Mutating a minibinder against an Acidithiobacillus antibiotic biosynthesis monooxygenase

The starting design, a 67-residue minibinder, laid its first helix against a largely hydrophobic surface of an Acidithiobacillus antibiotic biosynthesis monooxygenase and paired its first strand with a strand of the enzyme. Every structure and binding outcome here was predicted, and nothing was measured.

Target sequence: MHARGEVTPRVGSNDFYLITTCKITEHDAPNFLTQFVTAREYIRHQPGFIRHHLFENHHPDAAFRFINVAAWQSMKDFVTAFSSPEFKKLIKGGFDYSSQIIVARRATALGSIF

Starting binder: SKEILELIAAILRQLLAFHSGKSGKSAEFTINIAIGDKSYKITLKVDPDMTFDEVLKKAQKKLDEQQ

Predicted structure:
Amino acid sequence: MHARGEVTPRVGSNDFYLITTCKITEHDAPNFLTQFVTAREYIRHQPGFIRHHLFENHHPDAAFRFINVAAWQSMKDFVTAFSSPEFKKLIKGGFDYSSQIIVARRATALGSIF
Amino acid sequence: SKEILELIAAILRQLLAFHSGKSGKSAEFTINIAIGDKSYKITLKVDPDMTFDEVLKKAQKKLDEQQ
């Protein structure tokens, strides 16, 4: 039996994912990460948040520095979390950046794993 | 639809919280949405002095052009 109080995040069957790529200069990357952590501390407590993974692309010729993959139980939960005026107050901004955002689903079949 | 616009608005709130006019440069955001049998691709150029409402209105216009 699981101990009371331990919660395992559930992967939703509809798999509402946001994949965000960020073009951020090397100069701005540390400040971006600091503010990303602030945003994460708010978001991780919002209803319907499942998990995220932030990847940093270390290739010197990379077109973008960061990729975030975030999973939510539903589109509605994502919308509610980011409609809060509290979120806007937490982030100072100050980055010169561009971004691509993809609303995606997890692939339903995976081939052989190498 | 109204639901897609609400999703775009939430995405923009996230993006614009990080964006700043400090550099004096425009930012470009590309939003790709595939939900059910519908798909949308919106590319927005956001100038440093644009408000959220101006950006959202621009996004809505581009969304309407795809219908």
């Amino acid at each position: 039996m699981h101990a009371r109080g331990e919660v395992t995040p559930r992967v939703g069957s509809n798999d509402f994912y946001l994949i965000t790529t960020c073009k951020i200069t090397e100069h701005d990357a540390p400040n971006f990460l600091t503010q990303f952590v602030t945003a994460r501390e708010y978001i991780r407590h919002q209803p319907g948040f499942i998990r995220h993974h932030l990847f940093e692309n270390h290739h010197p010729d990379a077109a973008f520095r960061f990729i975030n993959v975030a999973a939510w139980q539903s589109m509605k939960d994502f919308v509610t979390a980011f409609s809060s005026p509290e979120f806007k107050k937490l982030i100072k901004g100050g980055f010169d950046y561009s971004s691509q955002i993809i609303v995606a689903r997890r692939a339903t079949a995976l081939g052989s794993i190498f | 639809s109204k639901e897609i616009l609400e999703l775009i608005a939430a995405i923009l709130r996230q993006l614009l919280a990080f964006h700043s006019g400090k550099s004096g440069k425009s930012a470009e955001f590309t939003i790709n949405i595939a939900i059910g049998d519908k798909s949308y691709k919106i590319t927005l150029k956001v100038d440093p002095d644009m408000t959220f409402d101006e950006v959202l209105k621009k996004a809505q216009k581009k969304l309407d052009e795809q219908q």

Along the binder's helix, Leu7, Ala10 and Ile11 gathered around target Phe78, while Phe18 sat among target Phe32, Gln35, Phe36, Ala39, Ile91, Phe95 and Tyr97. Binder Glu28, Thr30 and Asn32 made backbone hydrogen bonds with target Ser99, Ile101 and Val103. Each variant was built on the working design, the best so far, and compared with it.

1. L7I changed a helix leucine that rested on target Phe16, Met75 and Phe78. It was predicted to worsen binding greatly. Isoleucine kept only Met75, and binder Ile11 lost target Leu18. Although the two side chains are isomers, isoleucine branches nearer the backbone and probably could not match leucine's reach toward the rings.

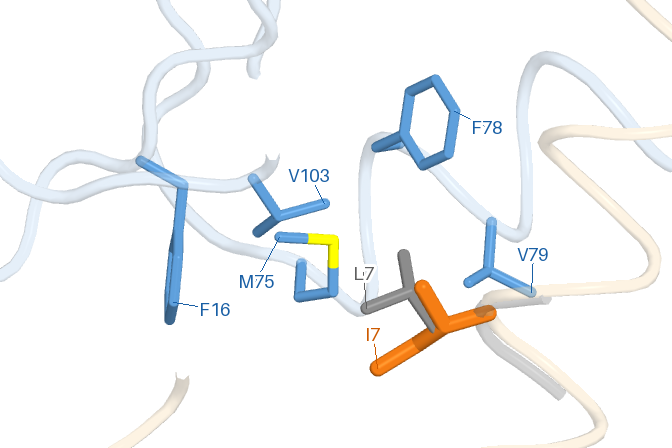
L7I beside target Phe16, Met75 and Phe78, with the old side chain gray, the new one orange and target residues blue. Dashes in these pictures mark polar contacts in a single prediction; the description keeps to bonds found in a majority of the models.

2. A17K replaced a helix alanine lying against target Phe87 and Ile91. Once it was introduced, the modelled interaction weakened. Lysine kept Ile91, touched target Lys88 and hydrogen-bonded to its backbone, but gave up Phe87. A snug nonpolar contact may have been worth more than a bond from a flexible side chain beside another positive charge.

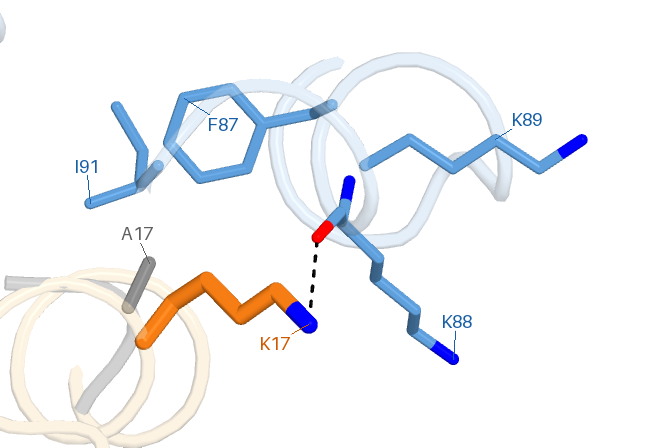
A17K with target Phe87, Lys88 and Ile91.

3. A10R/I31L altered a helix alanine seated on target Phe78 and Val79, and a strand isoleucine that grazed target Ile101. The pair made predicted binding far worse. No reliable pose emerged, so new contacts could not be read. A long, charged arginine in alanine's small space is a plausible cause, but this variant could not separate the mutations.

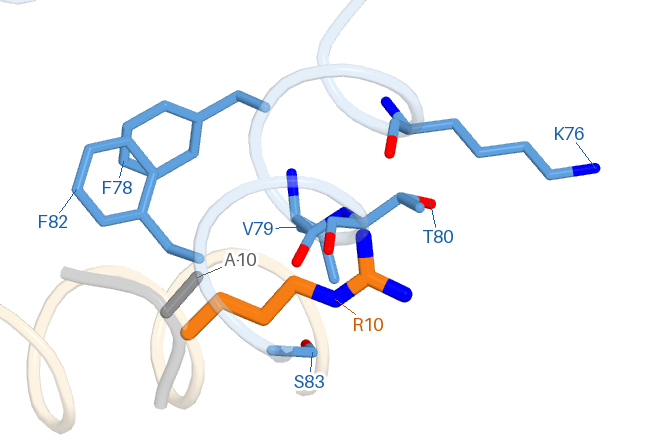
A10R near target Phe78 and Val79, with the variant superimposed on the earlier design's pose.

4. I11H exchanged the helix isoleucine contacting target Leu18, Phe78 and Ile101. Put simply, this binder was expected to hold on much less tightly. Histidine retained only Ile101, and binder Leu15 and Ala17 also lost contacts. A flat, polar ring seems a poor substitute for an aliphatic side chain in this greasy patch.

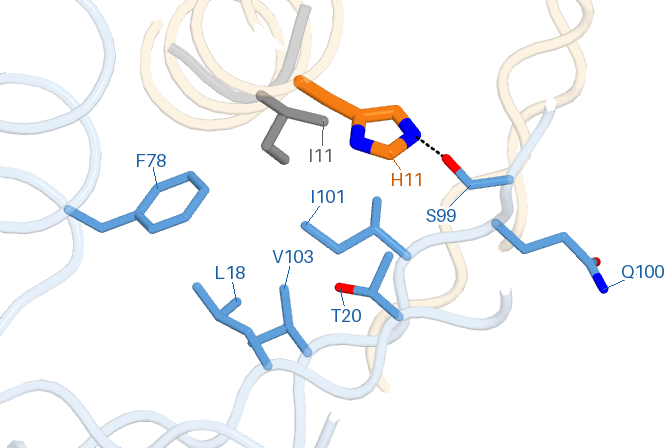
I11H among target Leu18, Phe78 and Ile101.

5. S20N changed a loop serine that only brushed target Gly93, Gly94 and Phe95. The predicted effect on affinity was beneficial. Asparagine lay against Gly93 and hydrogen-bonded to the backbone of target Lys92 and Gly94. Its longer amide side chain probably reached polar groups that this glycine-rich loop leaves accessible. The variant became the working design.

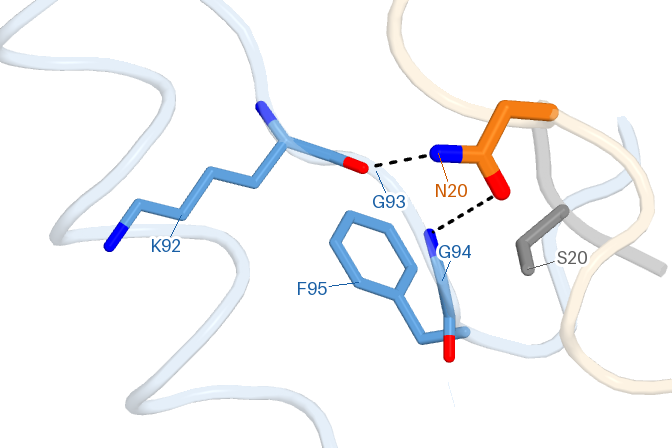
S20N beside target Lys92, Gly93, Gly94 and Phe95.

6. A34I enlarged a strand alanine that had minimal contact with target Val103. Computed affinity fell sharply. Residue 34 gained a backbone hydrogen bond to Val103, while binder Leu15 lost its packing against target Tyr97. These changes hardly explain so large a drop, though the branched bulk may have been difficult to accommodate.

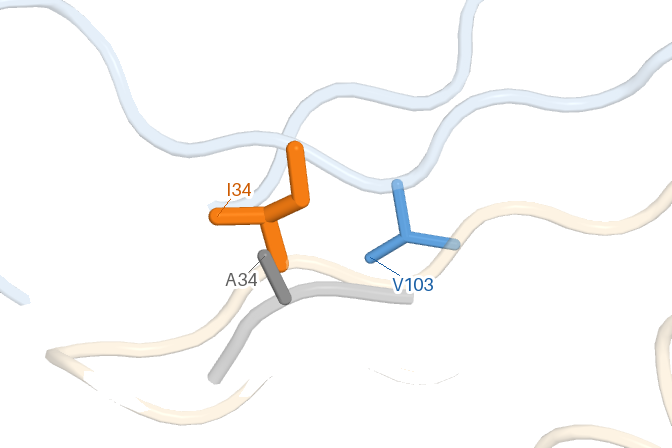
A34I next to target Val103.

7. A27Q/T30E changed two strand residues. Ala27 skimmed target Tyr97 and Ser98, while Thr30 paired with the backbone of target Ser99 and Ile101 and touched Gln100. Together they were predicted to leave binding about the same. Glu30 preserved threonine's contacts, and Gln27 reached target Asp96 and the Tyr97 backbone, but binder Asn20 lost target Lys92 and Gly93. Gains and losses may have cancelled, and neither mutation was kept.

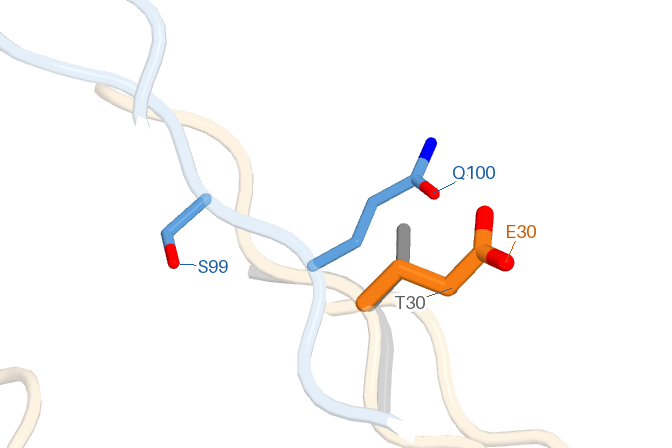
T30E beside target Ser99 and Gln100.

8. A10S added a hydroxyl to the helix alanine on target Phe78 and Val79. With it in place, the modelled interaction weakened drastically. Serine kept both contacts and hydrogen-bonded to the Val79 backbone, although binder Asn20 lost target Gly93 and Gly94. The local contacts do not account for the result. Burying a polar group may have been costly, and serine also favors helices less than alanine does.

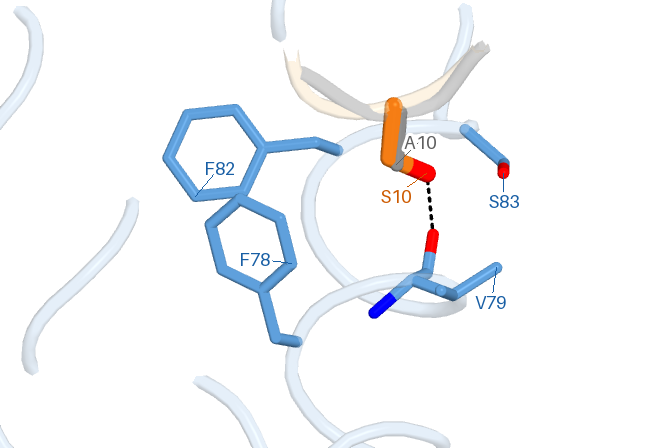
A10S with target Phe78, Val79 and Phe82.

9. L7G removed the helix side chain that, in the working design, met target Phe16, Met75, Phe78 and Val79. This made the binder's expected affinity far lower. Glycine scarcely touched Met75, Phe78 and Val79, and missed Phe16 altogether. As with isoleucine, the likely problem was lost hydrophobic packing, perhaps compounded here by a more flexible helix.

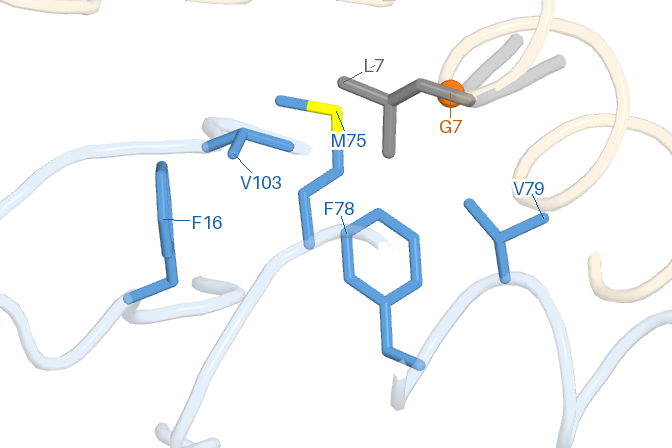
L7G facing target Phe16, Met75, Phe78 and Val79.

10. Q14M/I31L replaced a helix glutamine touching target Phe82 and Phe87, along with the strand isoleucine that grazed target Ile101. In short, the binder was predicted to hold more tightly. Met14 packed against target Leu18, Phe78 and Phe82, Leu31 settled onto Ile101, and binder Phe18 picked up Phe87. Both mutations plausibly filled out the hydrophobic interface, so neither can take sole credit. Leucine's acceptance here also pointed toward arginine as the trouble in variant 3. This pair joined S20N in the working design.

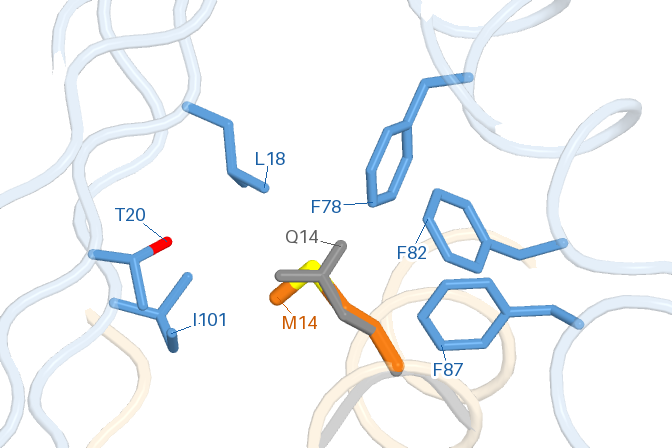
Q14M among target Leu18, Phe78, Phe82 and Phe87.

11. A34S returned to the strand alanine just within reach of target Val103. No real effect on affinity was predicted, and alanine stayed. Serine made the same backbone hydrogen bond to Val103 that isoleucine had, so that bond evidently did not decide either outcome. Small size seemed to matter more.

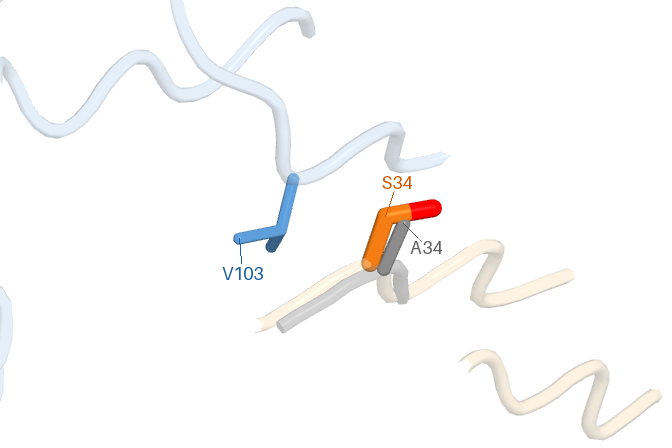
A34S next to target Val103.

12. E28D/T30E changed strand residues held by their backbones, Glu28 to target Ser99 and Thr30 to target Ser99 and Ile101. Computed affinity was essentially unchanged, and the pair was not adopted. The strand pairing survived, Asp28 added a backbone hydrogen bond to target Ser98, and Glu30 touched target Gln100, while binder Phe18 lost target Phe36 and Ala39. Pairing through the main chain probably explains the tolerance.

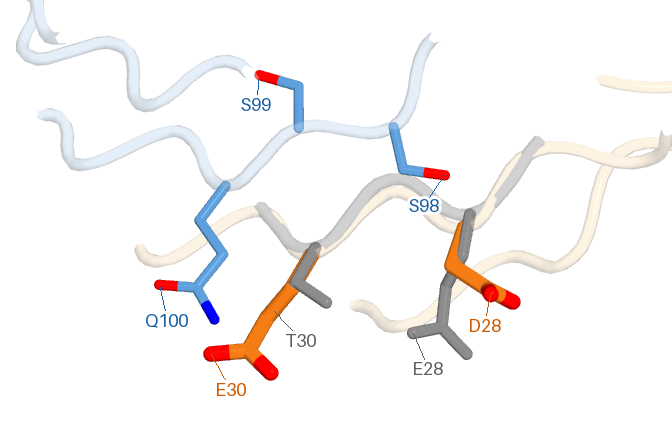
E28D/T30E along target Ser98, Ser99 and Gln100.

13. T30E alone changed the threonine paired with target Ser99 and Ile101. It was predicted to leave binding much as it was, and threonine remained. Glutamate kept the backbone bonds, while contacts shifted in the binder's loop at Asn20, Ser23 and Lys25. The negative charge apparently found nothing to exploit.

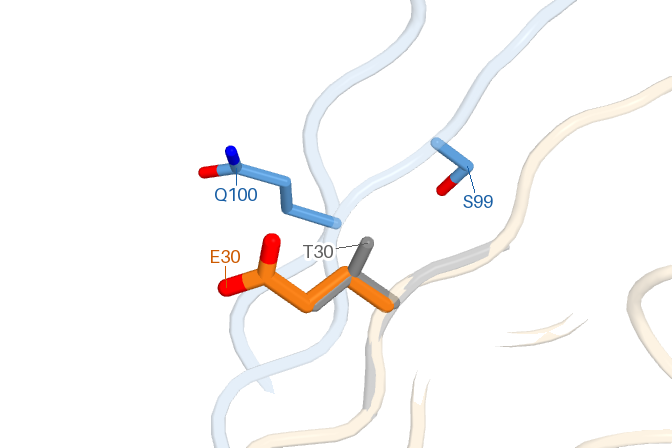
T30E with target Ser99 and Gln100.

14. T30L put a hydrophobic side chain on the same strand position, opposite target Ser99 and Ile101. The modelled interaction persisted at about the same strength, so this was not kept either. Leucine maintained the pairing and touched target Gln100. With polar, charged and nonpolar residues faring alike, position 30 seemed to contribute mainly its backbone.

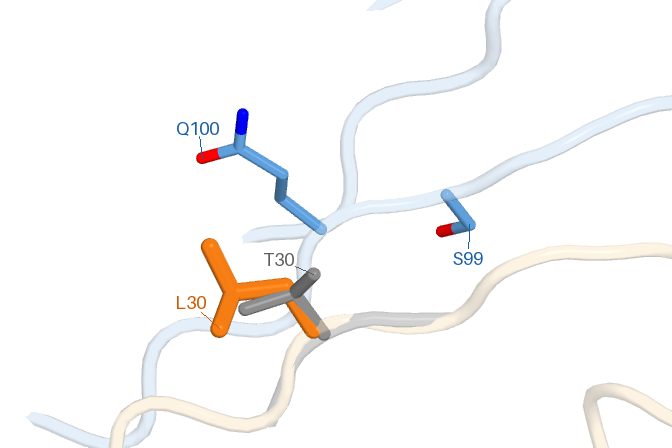
T30L with target Ser99 and Gln100.

15. D47E lengthened a loop aspartate that had no consistent contact with the target. It made no appreciable difference to expected binding and was set aside. Glutamate also stayed clear of the target, as one might expect of a conservative change away from the interface. Binder Phe18 and Asn20 lost some contacts without evident cost.

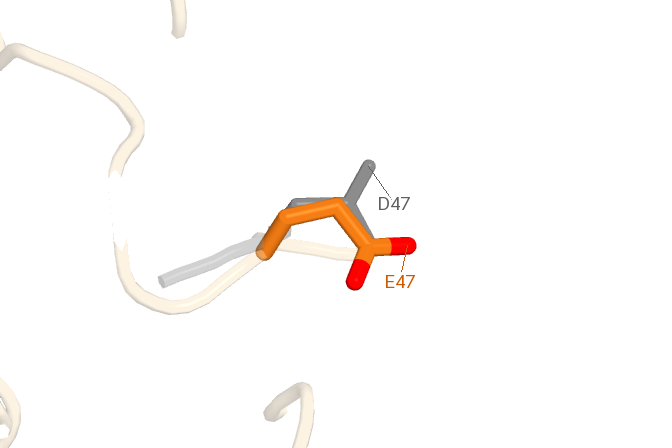
D47E, with no target residue near enough to be drawn.

16. E28D alone shortened the strand glutamate whose backbone paired with target Ser99. The binder was predicted to hold about as tightly as before, and glutamate was retained. Aspartate kept the pairing and added the backbone bond to target Ser98, while binder Phe18 again lost target Phe36 and Ala39. Either acidic side chain appeared adequate.

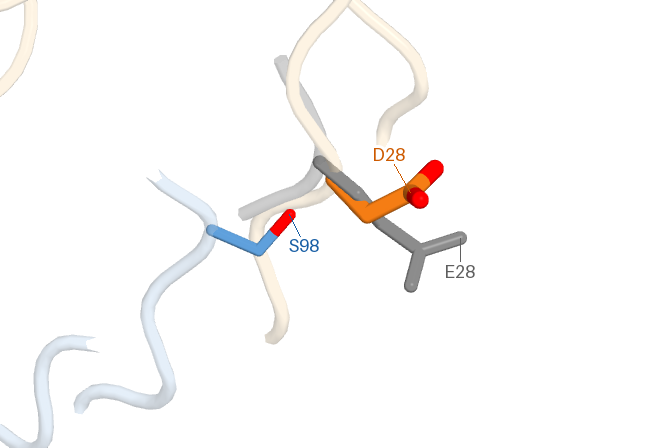
E28D beside target Ser98.

The best design overall was variant 10, carrying Q14M/S20N/I31L. Its interface was modelled with confidence, and it was predicted to bind far better than the start.

Final binder: SKEILELIAAILRMLLAFHNGKSGKSAEFTLNIAIGDKSYKITLKVDPDMTFDEVLKKAQKKLDEQQ

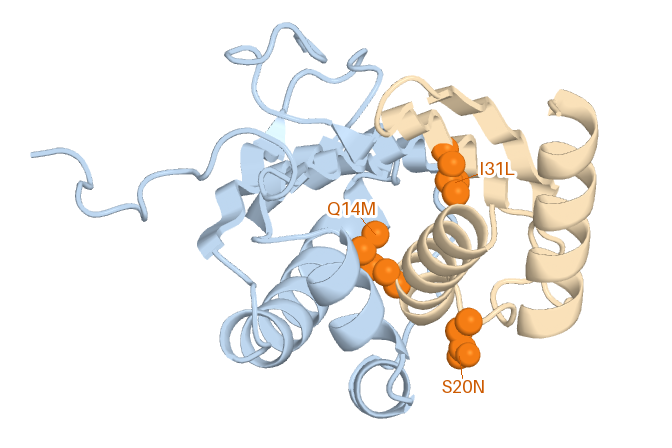
The whole final complex, with the target pale blue, the binder pale orange and side chains differing from the start as orange spheres.

For this target, the predictions favor a closely fitted nonpolar helix face around its Phe78, with leucine at binder position 7, alanine at 10 and isoleucine at 11. Met14 and Leu31, favored as a pair, extend that packing, and alanine suits position 17, against target Phe87 and Ile91. Binder Phe18 and Leu15 make extensive contacts but were never varied, so their importance is inferred from structure alone. Polar side-chain bonding is favored at position 20, where asparagine meets the backbone of the target's loop. The binder's strand should keep its pairing with target Ser99, Ile101 and Val103, with some freedom at 28 and 30 and a small residue at 34. The predictions argue against isoleucine or glycine at 7, polar or charged replacements at 10, 11 and 17, and branched bulk at 34, even where the change brings a new hydrogen bond.